# Mutating a nanobody against a Thermanaerothrix DUF2087 protein

Target, a DUF2087 domain-containing protein from Thermanaerothrix: MELLTSSQFKQRFTALVLSARDWPRRPQDHHVLLISAVVGLDPERSYTEAEINQHLQRWCLHFGQNLPIDHVSLRRYLIDAGYLQRDSAGQTYRRAHGPLSQPFDPEIETLDLEDLIFQAQQEREARRREHTGGAGSR

Starting nanobody (VHH): QVQLVETGGGLVQPGGSLKLSCAASGSISSGYSMGWYRQAPGKQRELVATMARDGSPYSEDSVKGRFTISRDNAKNTVYLQMNSLKPEDTAVYYCNAFRFVRGRQDYWGQGTQVTVSS

The two are predicted to dock like this:
């Protein structure tokens, strides 16, 4: 896969979180969501299953509410795509860069994902208000 | 640089109510999701309720309908209204602030004890 740029990530991530209703089938969009789920994790640290589950549940609550996804399925996707590695006993996890994972711009590691979504939401609300006179949408 | 202070815990009879408060200091209000977790003796800490930055609430099934999370952005405070309390709600309740940013850590309060005793 080609390198995912920071600009591509921001554009696709915000569009997917705010608008998508199904887990994306397009490979780049699939990987954008998976990358977003691991960039908050320290690549130098091991995590317990409870810690990983808590992290992924939070991702689902903040970014995945409109998607048919739960934290168990998301964890499976991350392992299968090489972003997360489970030890042989299944007790600890760490970030990984498996051969199936998409390479991405290191700048993406520094992004404030919640602020990115919040700003994108504010921009949409401002444009909606400008075009509709501020009426609430239904 | 961020501090979370819980208040409102205590001893209450089954069927009673408590309201927990979590006051945040520092720059917490501008992008953190706030939530409540609890830990009973010998058990893992579990999510109780959370409120996203956009104000969307979530509560676990075990407390849904009984506990209500709310937020006062002007006071940088999140609340947990706990009604119809049961002995199984006995735990230390922790306030949490969380953000998806590499290198940022969760912020946890010290915890407040809630004891529901018949």
């Amino acid at each position: 896969m080609e390198l995912l740029t920071s600009s591509q990530f921001k554009q696709r991530f915000t569009a997917l979180v705010l608008s998508a209703r199904d887990w994306p089938r397009r490979p780049q969009d699939h990987h954008v969501l998976l990358i977003s789920a691991v960039v908050g994790l320290d690549p130098e640290r091991s995590y317990t299953e409870a810690e990983i589950n808590q992290h992924l549940q939070r991702w689902c609550l903040h970014f995945g509410q409109n998607l048919p996804i739960d934290h168990v399925s998301l964890r499976r996707y991350l392992i299968d795509a090489g972003y997360l590695q489970r030890d042989s006993a299944g007790q600890t996890y760490r970030r990984a860069h498996g051969p199936l994972s998409q390479p991405f711009d290191p700048e993406i590691e520094t992004l404030d994902l919640e602020d990115l979504i919040f700003q994108a939401q504010q921009e949409r609300e401002a444009r909606r208000r400008e075009h509709t006179g501020g009426a609430g949408s239904r | 640089q961020v501090q979370l202070v819980e208040t409102g815990g205590g001893l209450v009879q089954p069927g009673g109510s408590l309201k927990l408060s979590c006051a945040a200091s520092g720059s917490i209000s501008s992008g953190y999701s706030m939530g409540w977790y609890r830990q009973a003796p010998g058990k893992q800490r579990e999510l109780v309720a959370t409120m996203a930055r956009d104000g969307s609430p979530y509560s676990e099934d075990s407390v849904k309908g009984r506990f209500t999370i709310s937020r006062d952005n002007a006071k940088n405070t999140v609340y947990l209204q706990m009604n119809s309390l049961k002995p199984e709600d006995t735990a230390v309740y922790y306030c949490n602030a969380f953000r998806f940013v590499r290198g940022r850590q969760d912020y946890w309060g010290q915890g407040t004890q809630v004891t529901v005793s018949s």

The site is largely helical. On the target, one stretch presents R58 beside W59, L61, H62 and F63, while another presents the acidic E109, D112, E114 and D115. The binder's CDR3 reaches both. Numbering is sequential along each chain and follows no antibody scheme.

All structures and outcomes here are computed, so each statement about binding is a prediction rather than a measurement. Each candidate is made from the template, the best design so far, and compared with it.

## F98D and R99Q

Q: What happens when binder CDR3 takes F98D and R99Q together?

A: The candidate ranks worse, and the template stays. In the template, F98 lies against target R58, and R99 forms a salt bridge with target D112. The candidate cannot be placed reliably, so its contacts are unknown. Losing the ring, the positive charge or both may be responsible.

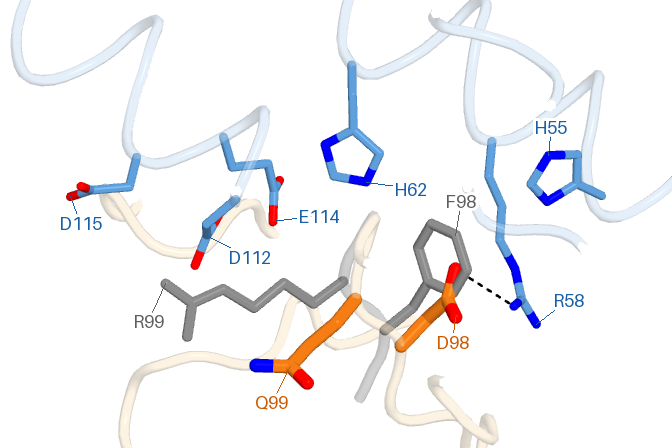
F98D and R99Q, with old side chains in gray, new ones in orange and target residues, including R58, H62 and D112, in blue. These views use one predicted model apiece and draw its polar contacts as dashes; the discussion ignores those that don't recur across predictions.

## N96V and F100P

Q: How do N96V and F100P, both in CDR3, fare?

A: Their predicted effect is negative, and neither is kept. Binder N96 hydrogen-bonds to target R58. Binder F100 nestles among target H55, R58, W59, F63 and L113, while its backbone bonds to L113 and E114.

No dependable pose emerges for the candidate. Valine's side chain cannot hydrogen-bond, and proline lacks both an aromatic ring and a backbone NH, so either mutation could be costly.

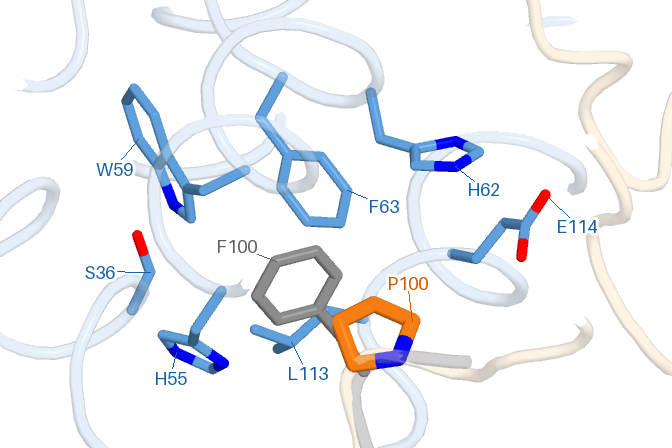
F100P with target W59, F63, L113 and E114.

## S33R

Q: What does S33R do in CDR1?

A: It comes out behind in the prediction and is dropped. Binder S33 rests against target H62 and hydrogen-bonds to both H62 and E114. Arginine could in principle pair with the glutamate, but the model finds no convincing placement for the candidate. The long side chain may not fit where serine does.

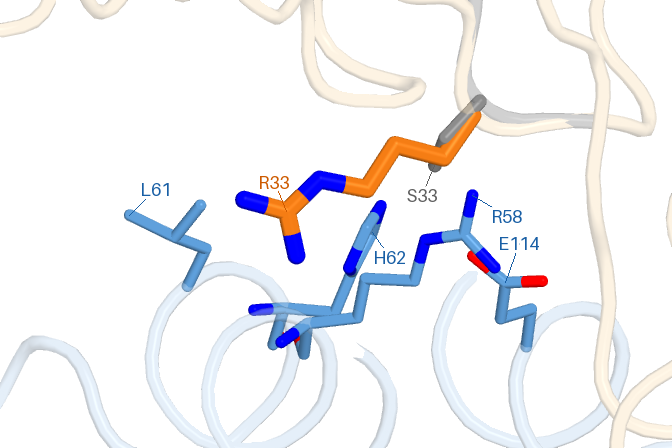
S33R laid onto the template's pose, with target R58, L61, H62 and E114.

## G31R and F98I

Q: Where does G31R in CDR1, combined with F98I in CDR3, rank?

A: The pair ranks worse and is discarded. Binder G31 has no lasting target contact, whereas F98 leans on target R58. The new contacts are too uncertain to read. Isoleucine stays hydrophobic but lacks the flat face that suits an arginine partner. That may matter, though so may the loss of glycine's flexibility.

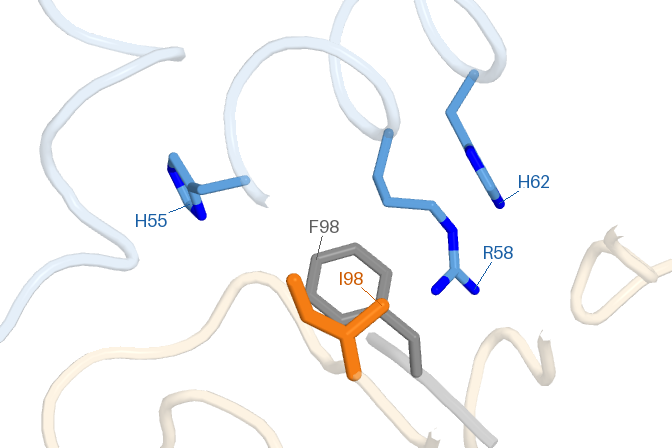
F98I with target H55, R58 and H62.

## T50V and D106L

Q: What is the effect of T50V in CDR2 with D106L in CDR3?

A: The predicted effect is negative, so the template stands. Binder T50 only grazes target L61, while D106 forms a salt bridge with target R58. Leucine cannot supply that charge, which is a plausible cause. With two mutations and no trustworthy pose, however, the loss of threonine's hydroxyl cannot be ruled out.

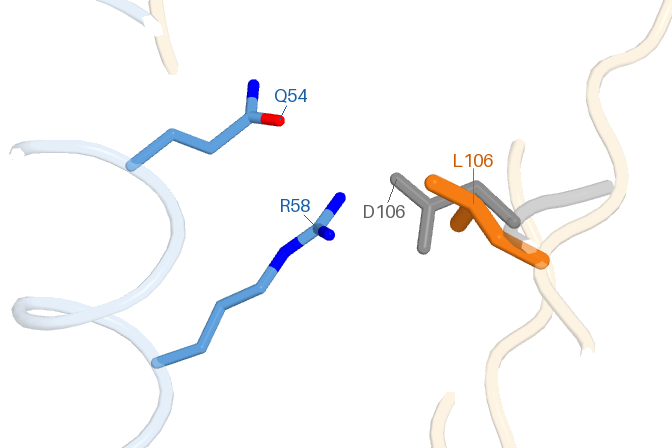
D106L laid onto the template's pose, with target Q54 and R58.

## V101R

Q: How does V101R in CDR3 compare with the template?

A: It ranks about the same and is not adopted. Binder V101 sits against target D112. Despite that acidic neighbor, the arginine forms no salt bridge and merely brushes target L111. Opposite charges need suitable geometry to pair, and the valine contact appears dispensable.

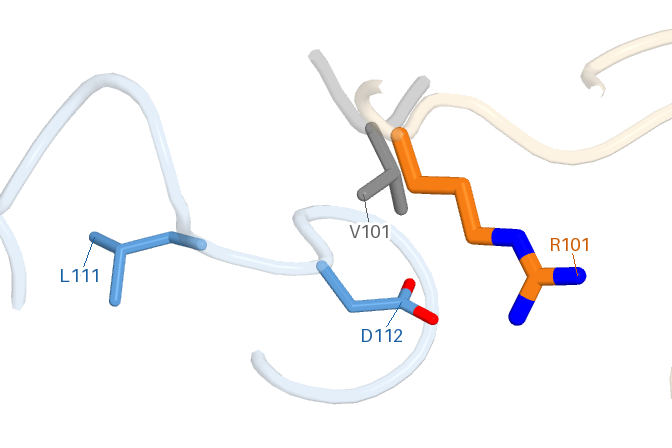
V101R with target L111 and D112.

## S33T and F100Y

Q: What follows from S33T in CDR1 and F100Y in CDR3?

A: The candidate comes out behind in the prediction and is set aside. Binder S33 bonds to target H62 and E114, and F100 lies among target W59, F63 and L113. The mutations add just a methyl and a hydroxyl, yet the complex no longer models reliably. One or both positions may be short of room, or the hydroxyl may suit its nonpolar surroundings poorly.

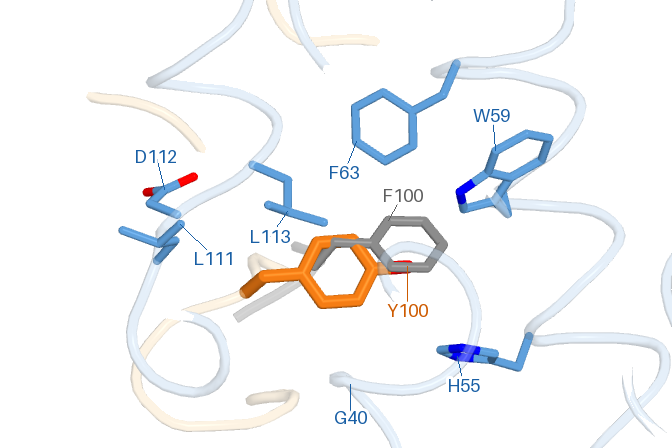
F100Y with target H55, W59, F63 and L113.

## R102N

Q: What does R102N do in CDR3?

A: The predicted effect is roughly neutral, and the template keeps its arginine. Binder R102 packs and forms a salt bridge with target E109. Asparagine makes only glancing contact with target V39, G40, L41 and E109, and binder F100 loses its contact with target H55. The salt bridge seems to add little overall, as is common for charge pairs that compete with water.

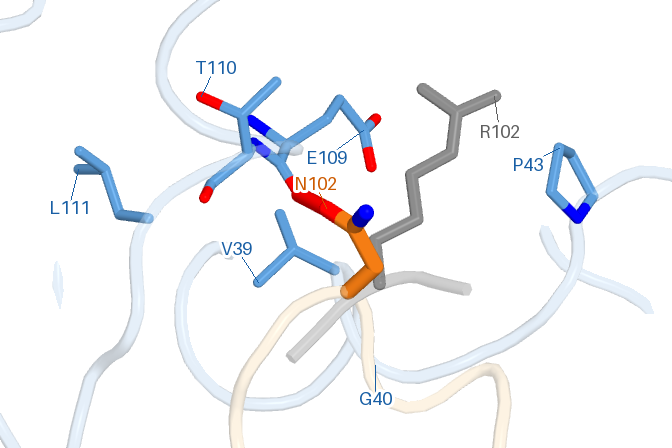
R102N with target V39, G40 and E109.

## R99E

Q: How does the charge reversal R99E in CDR3 fare?

A: It ranks far better and becomes the template. Binder R99 pairs with target D112, whereas the glutamate has no stable partner, and the pose shifts. In the framework, binder Y37 gains a hydrogen bond to the backbone of target Q54. Binder L47 now packs against target Q57 and bonds to it through the backbone.

Meanwhile, binder F100 loses its packing with target H55 and L113, as does binder V101 with target D112. The gain plausibly comes from the new seating of the nanobody, since the glutamate itself holds on to nothing.

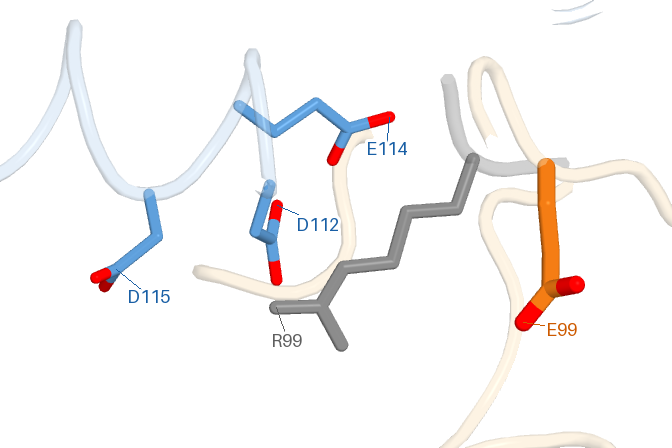
R99E with target D112, E114 and D115.

## R53H

Q: What happens with R53H in CDR2?

A: The predicted effect is strongly negative, and arginine stays. In the shifted template, binder R53 forms salt bridges with target D112 and E114, plus a backbone hydrogen bond to E114. The candidate yields no credible pose. Histidine is shorter and mostly uncharged, so it probably cannot serve this acidic patch.

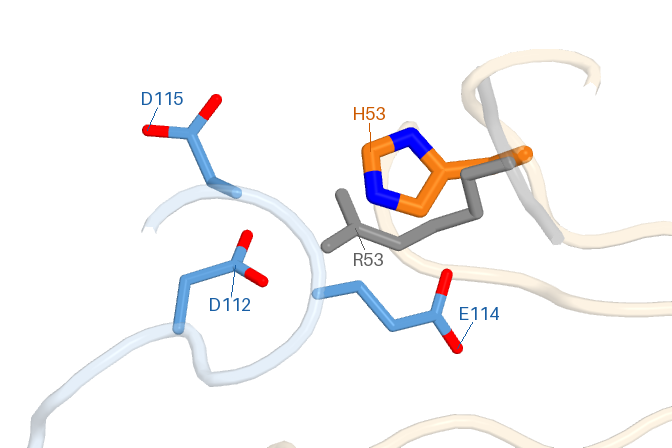
R53H laid onto the template's pose, with target D112, E114 and D115.

## Y58K

Q: Where does Y58K, in the binder's CDR2, rank?

A: It ranks better and is carried forward. Like the tyrosine, the lysine lies against target L61 and H62, presumably using its hydrocarbon stem. Elsewhere, binder Q44 gains a hydrogen bond to target N53, and binder R53 loses its backbone bond to target E114. A ring seems unnecessary here, although the unchanged local partners do not explain the gain.

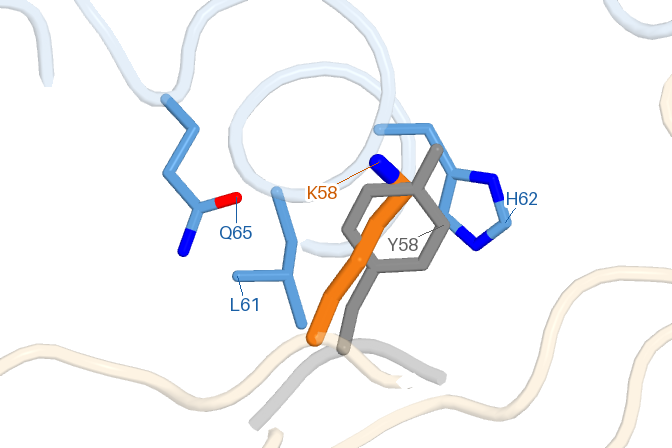
Y58K with target L61, H62 and Q65.

## S56T and E99R

Q: What comes of S56T in CDR2 with the reversion E99R in CDR3?

A: The candidate comes out ahead in the prediction and is the new template. Neither serine nor threonine at binder position 56 holds a target contact. Unlike the glutamate, R99 forms a salt bridge with target D112. Binder V101 also regains its packing with D112, and binder R53 pairs with target D115.

The restored charge pair may help, but its effect is not separated from that of S56T. Glutamate is evidently not required at position 99, whose preference may depend on the pose and the surrounding sequence.

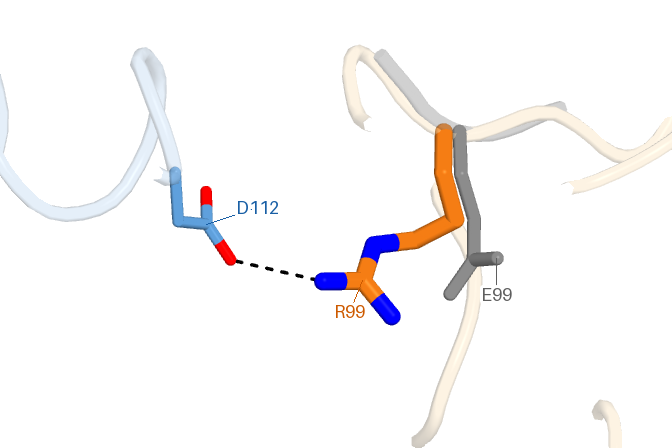
E99R with target D112.

## A52E and S59V

Q: How do A52E and S59V in CDR2 perform?

A: They rank worse and are left out. Binder A52 lightly touches target H62 and E114, while the glutamate packs against H62. Binder S59 skims target L61 and Q65, and the valine skims only L61.

Binder K58 trades its packing with target H62 for a bond to that residue's backbone. Binder E60 gains contact with target L61, but binder Y37 loses its hydrogen bond to target R58. That loss, or an acid placed near target E114, could account for the result.

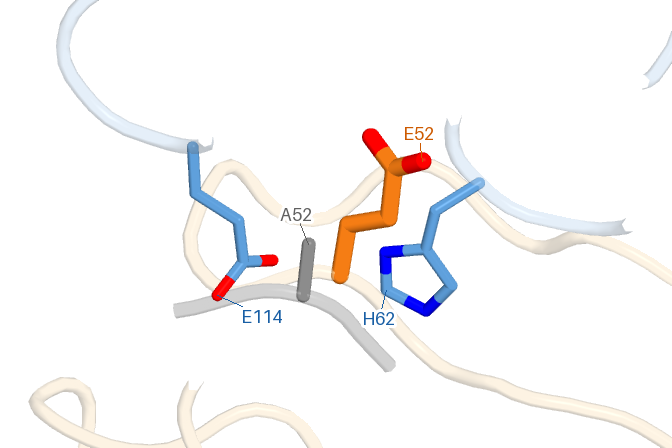
A52E with target H62 and E114.

## R102Q

Q: What is the effect of R102Q in CDR3?

A: It comes out about level in the prediction, and the template is unchanged. Binder R102 now runs along target G40 through P43 and pairs with E109, but sits near the like-charged target R95. Glutamine keeps the G40 contact and hydrogen-bonds to target E109 and the backbone of V39 and L41. New bonds and less repulsion may offset the lost salt bridge.

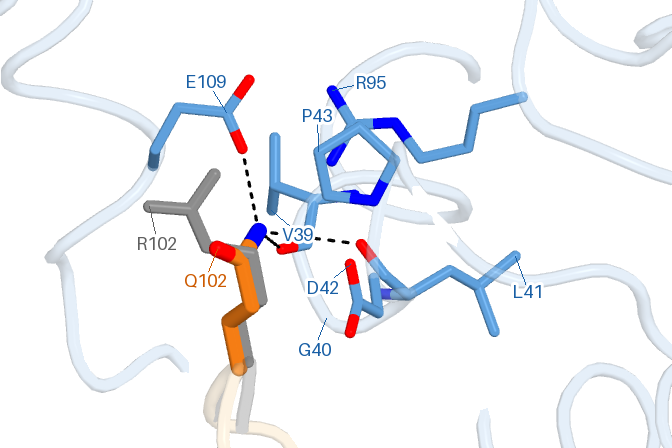
R102Q with target V39, G40, L41, R95 and E109.

## F98V and F100N

Q: How does CDR3 respond to F98V and F100N?

A: The candidate falls far behind in the prediction and is rejected. Binder F98 covers target R58 and H62, and F100 contacts target R58, W59, H62, F63 and E114. The mutated nanobody has no reliable placement. A small valine and a polar asparagine probably cannot replace this broad aromatic packing, though their separate costs are unknown.

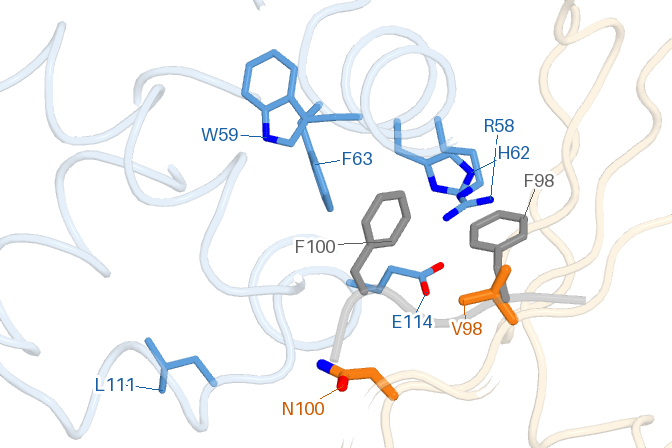
F98V and F100N laid onto the template's pose, with target R58, W59, H62 and F63.

## S29F and A52S

Q: What do S29F in CDR1 and A52S in CDR2 do together?

A: Their predicted effect is positive, and both are kept. Binder position 29 has no persistent target contact before or after. S52, like the alanine, only grazes target H62 and E114, and binder R102 loses its packing with target G40. These contacts do not explain the gain, and neither mutation can be credited alone.

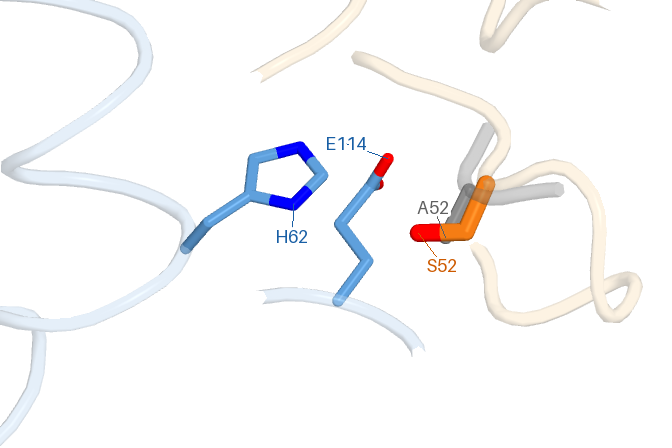
A52S with target H62 and E114.

## The resulting design

The best design overall is: QVQLVETGGGLVQPGGSLKLSCAASGSIFSGYSMGWYRQAPGKQRELVATMSRDGTPKSEDSVKGRFTISRDNAKNTVYLQMNSLKPEDTAVYYCNAFRFVRGRQDYWGQGTQVTVSS

It carries S29F, A52S, S56T and Y58K, with position 99 back at arginine. It ranks far better than the starting nanobody, and its interface is predicted with confidence.

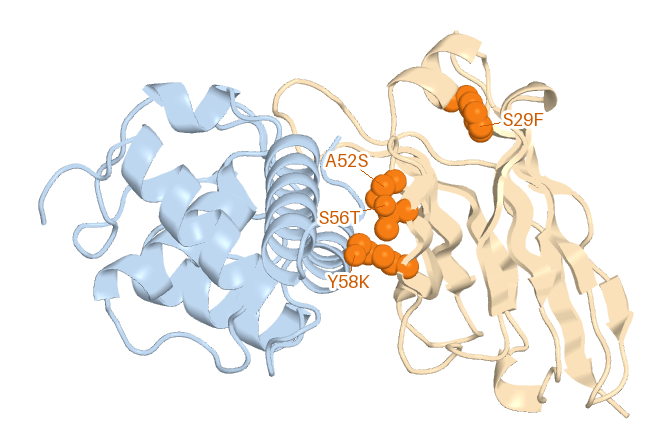
The whole final complex, with the target in pale blue, the binder in pale orange and side chains that differ from the start as orange spheres.

## What this target wants from a binder

The predictions favor phenylalanines at binder positions 98 and 100, over the target surface around R58, W59, H62 and F63. They also favor keeping polar partners for target R58, supplied by binder Y37, N96 and D106. This advice rests on modeled contacts and paired mutations, so individual contributions remain uncertain.

Facing the target's acidic D112, E114 and D115, single mutations support arginine at binder position 53 and a small serine at 33. Lysine is preferred to tyrosine at binder position 58, and framework Q44, L47 and W108 extend the modeled interface along target N53, Q57 and Q54. Binder positions 101 and 102 tolerate the substitutions tried, while the preferred charge at 99 appears to depend on context.

The predictions argue against added bulk at binder position 33, histidine at 53 and replacement of either central phenylalanine. More tentatively, they disfavor an acid at 52 and nonpolar side chains at 96 or 106.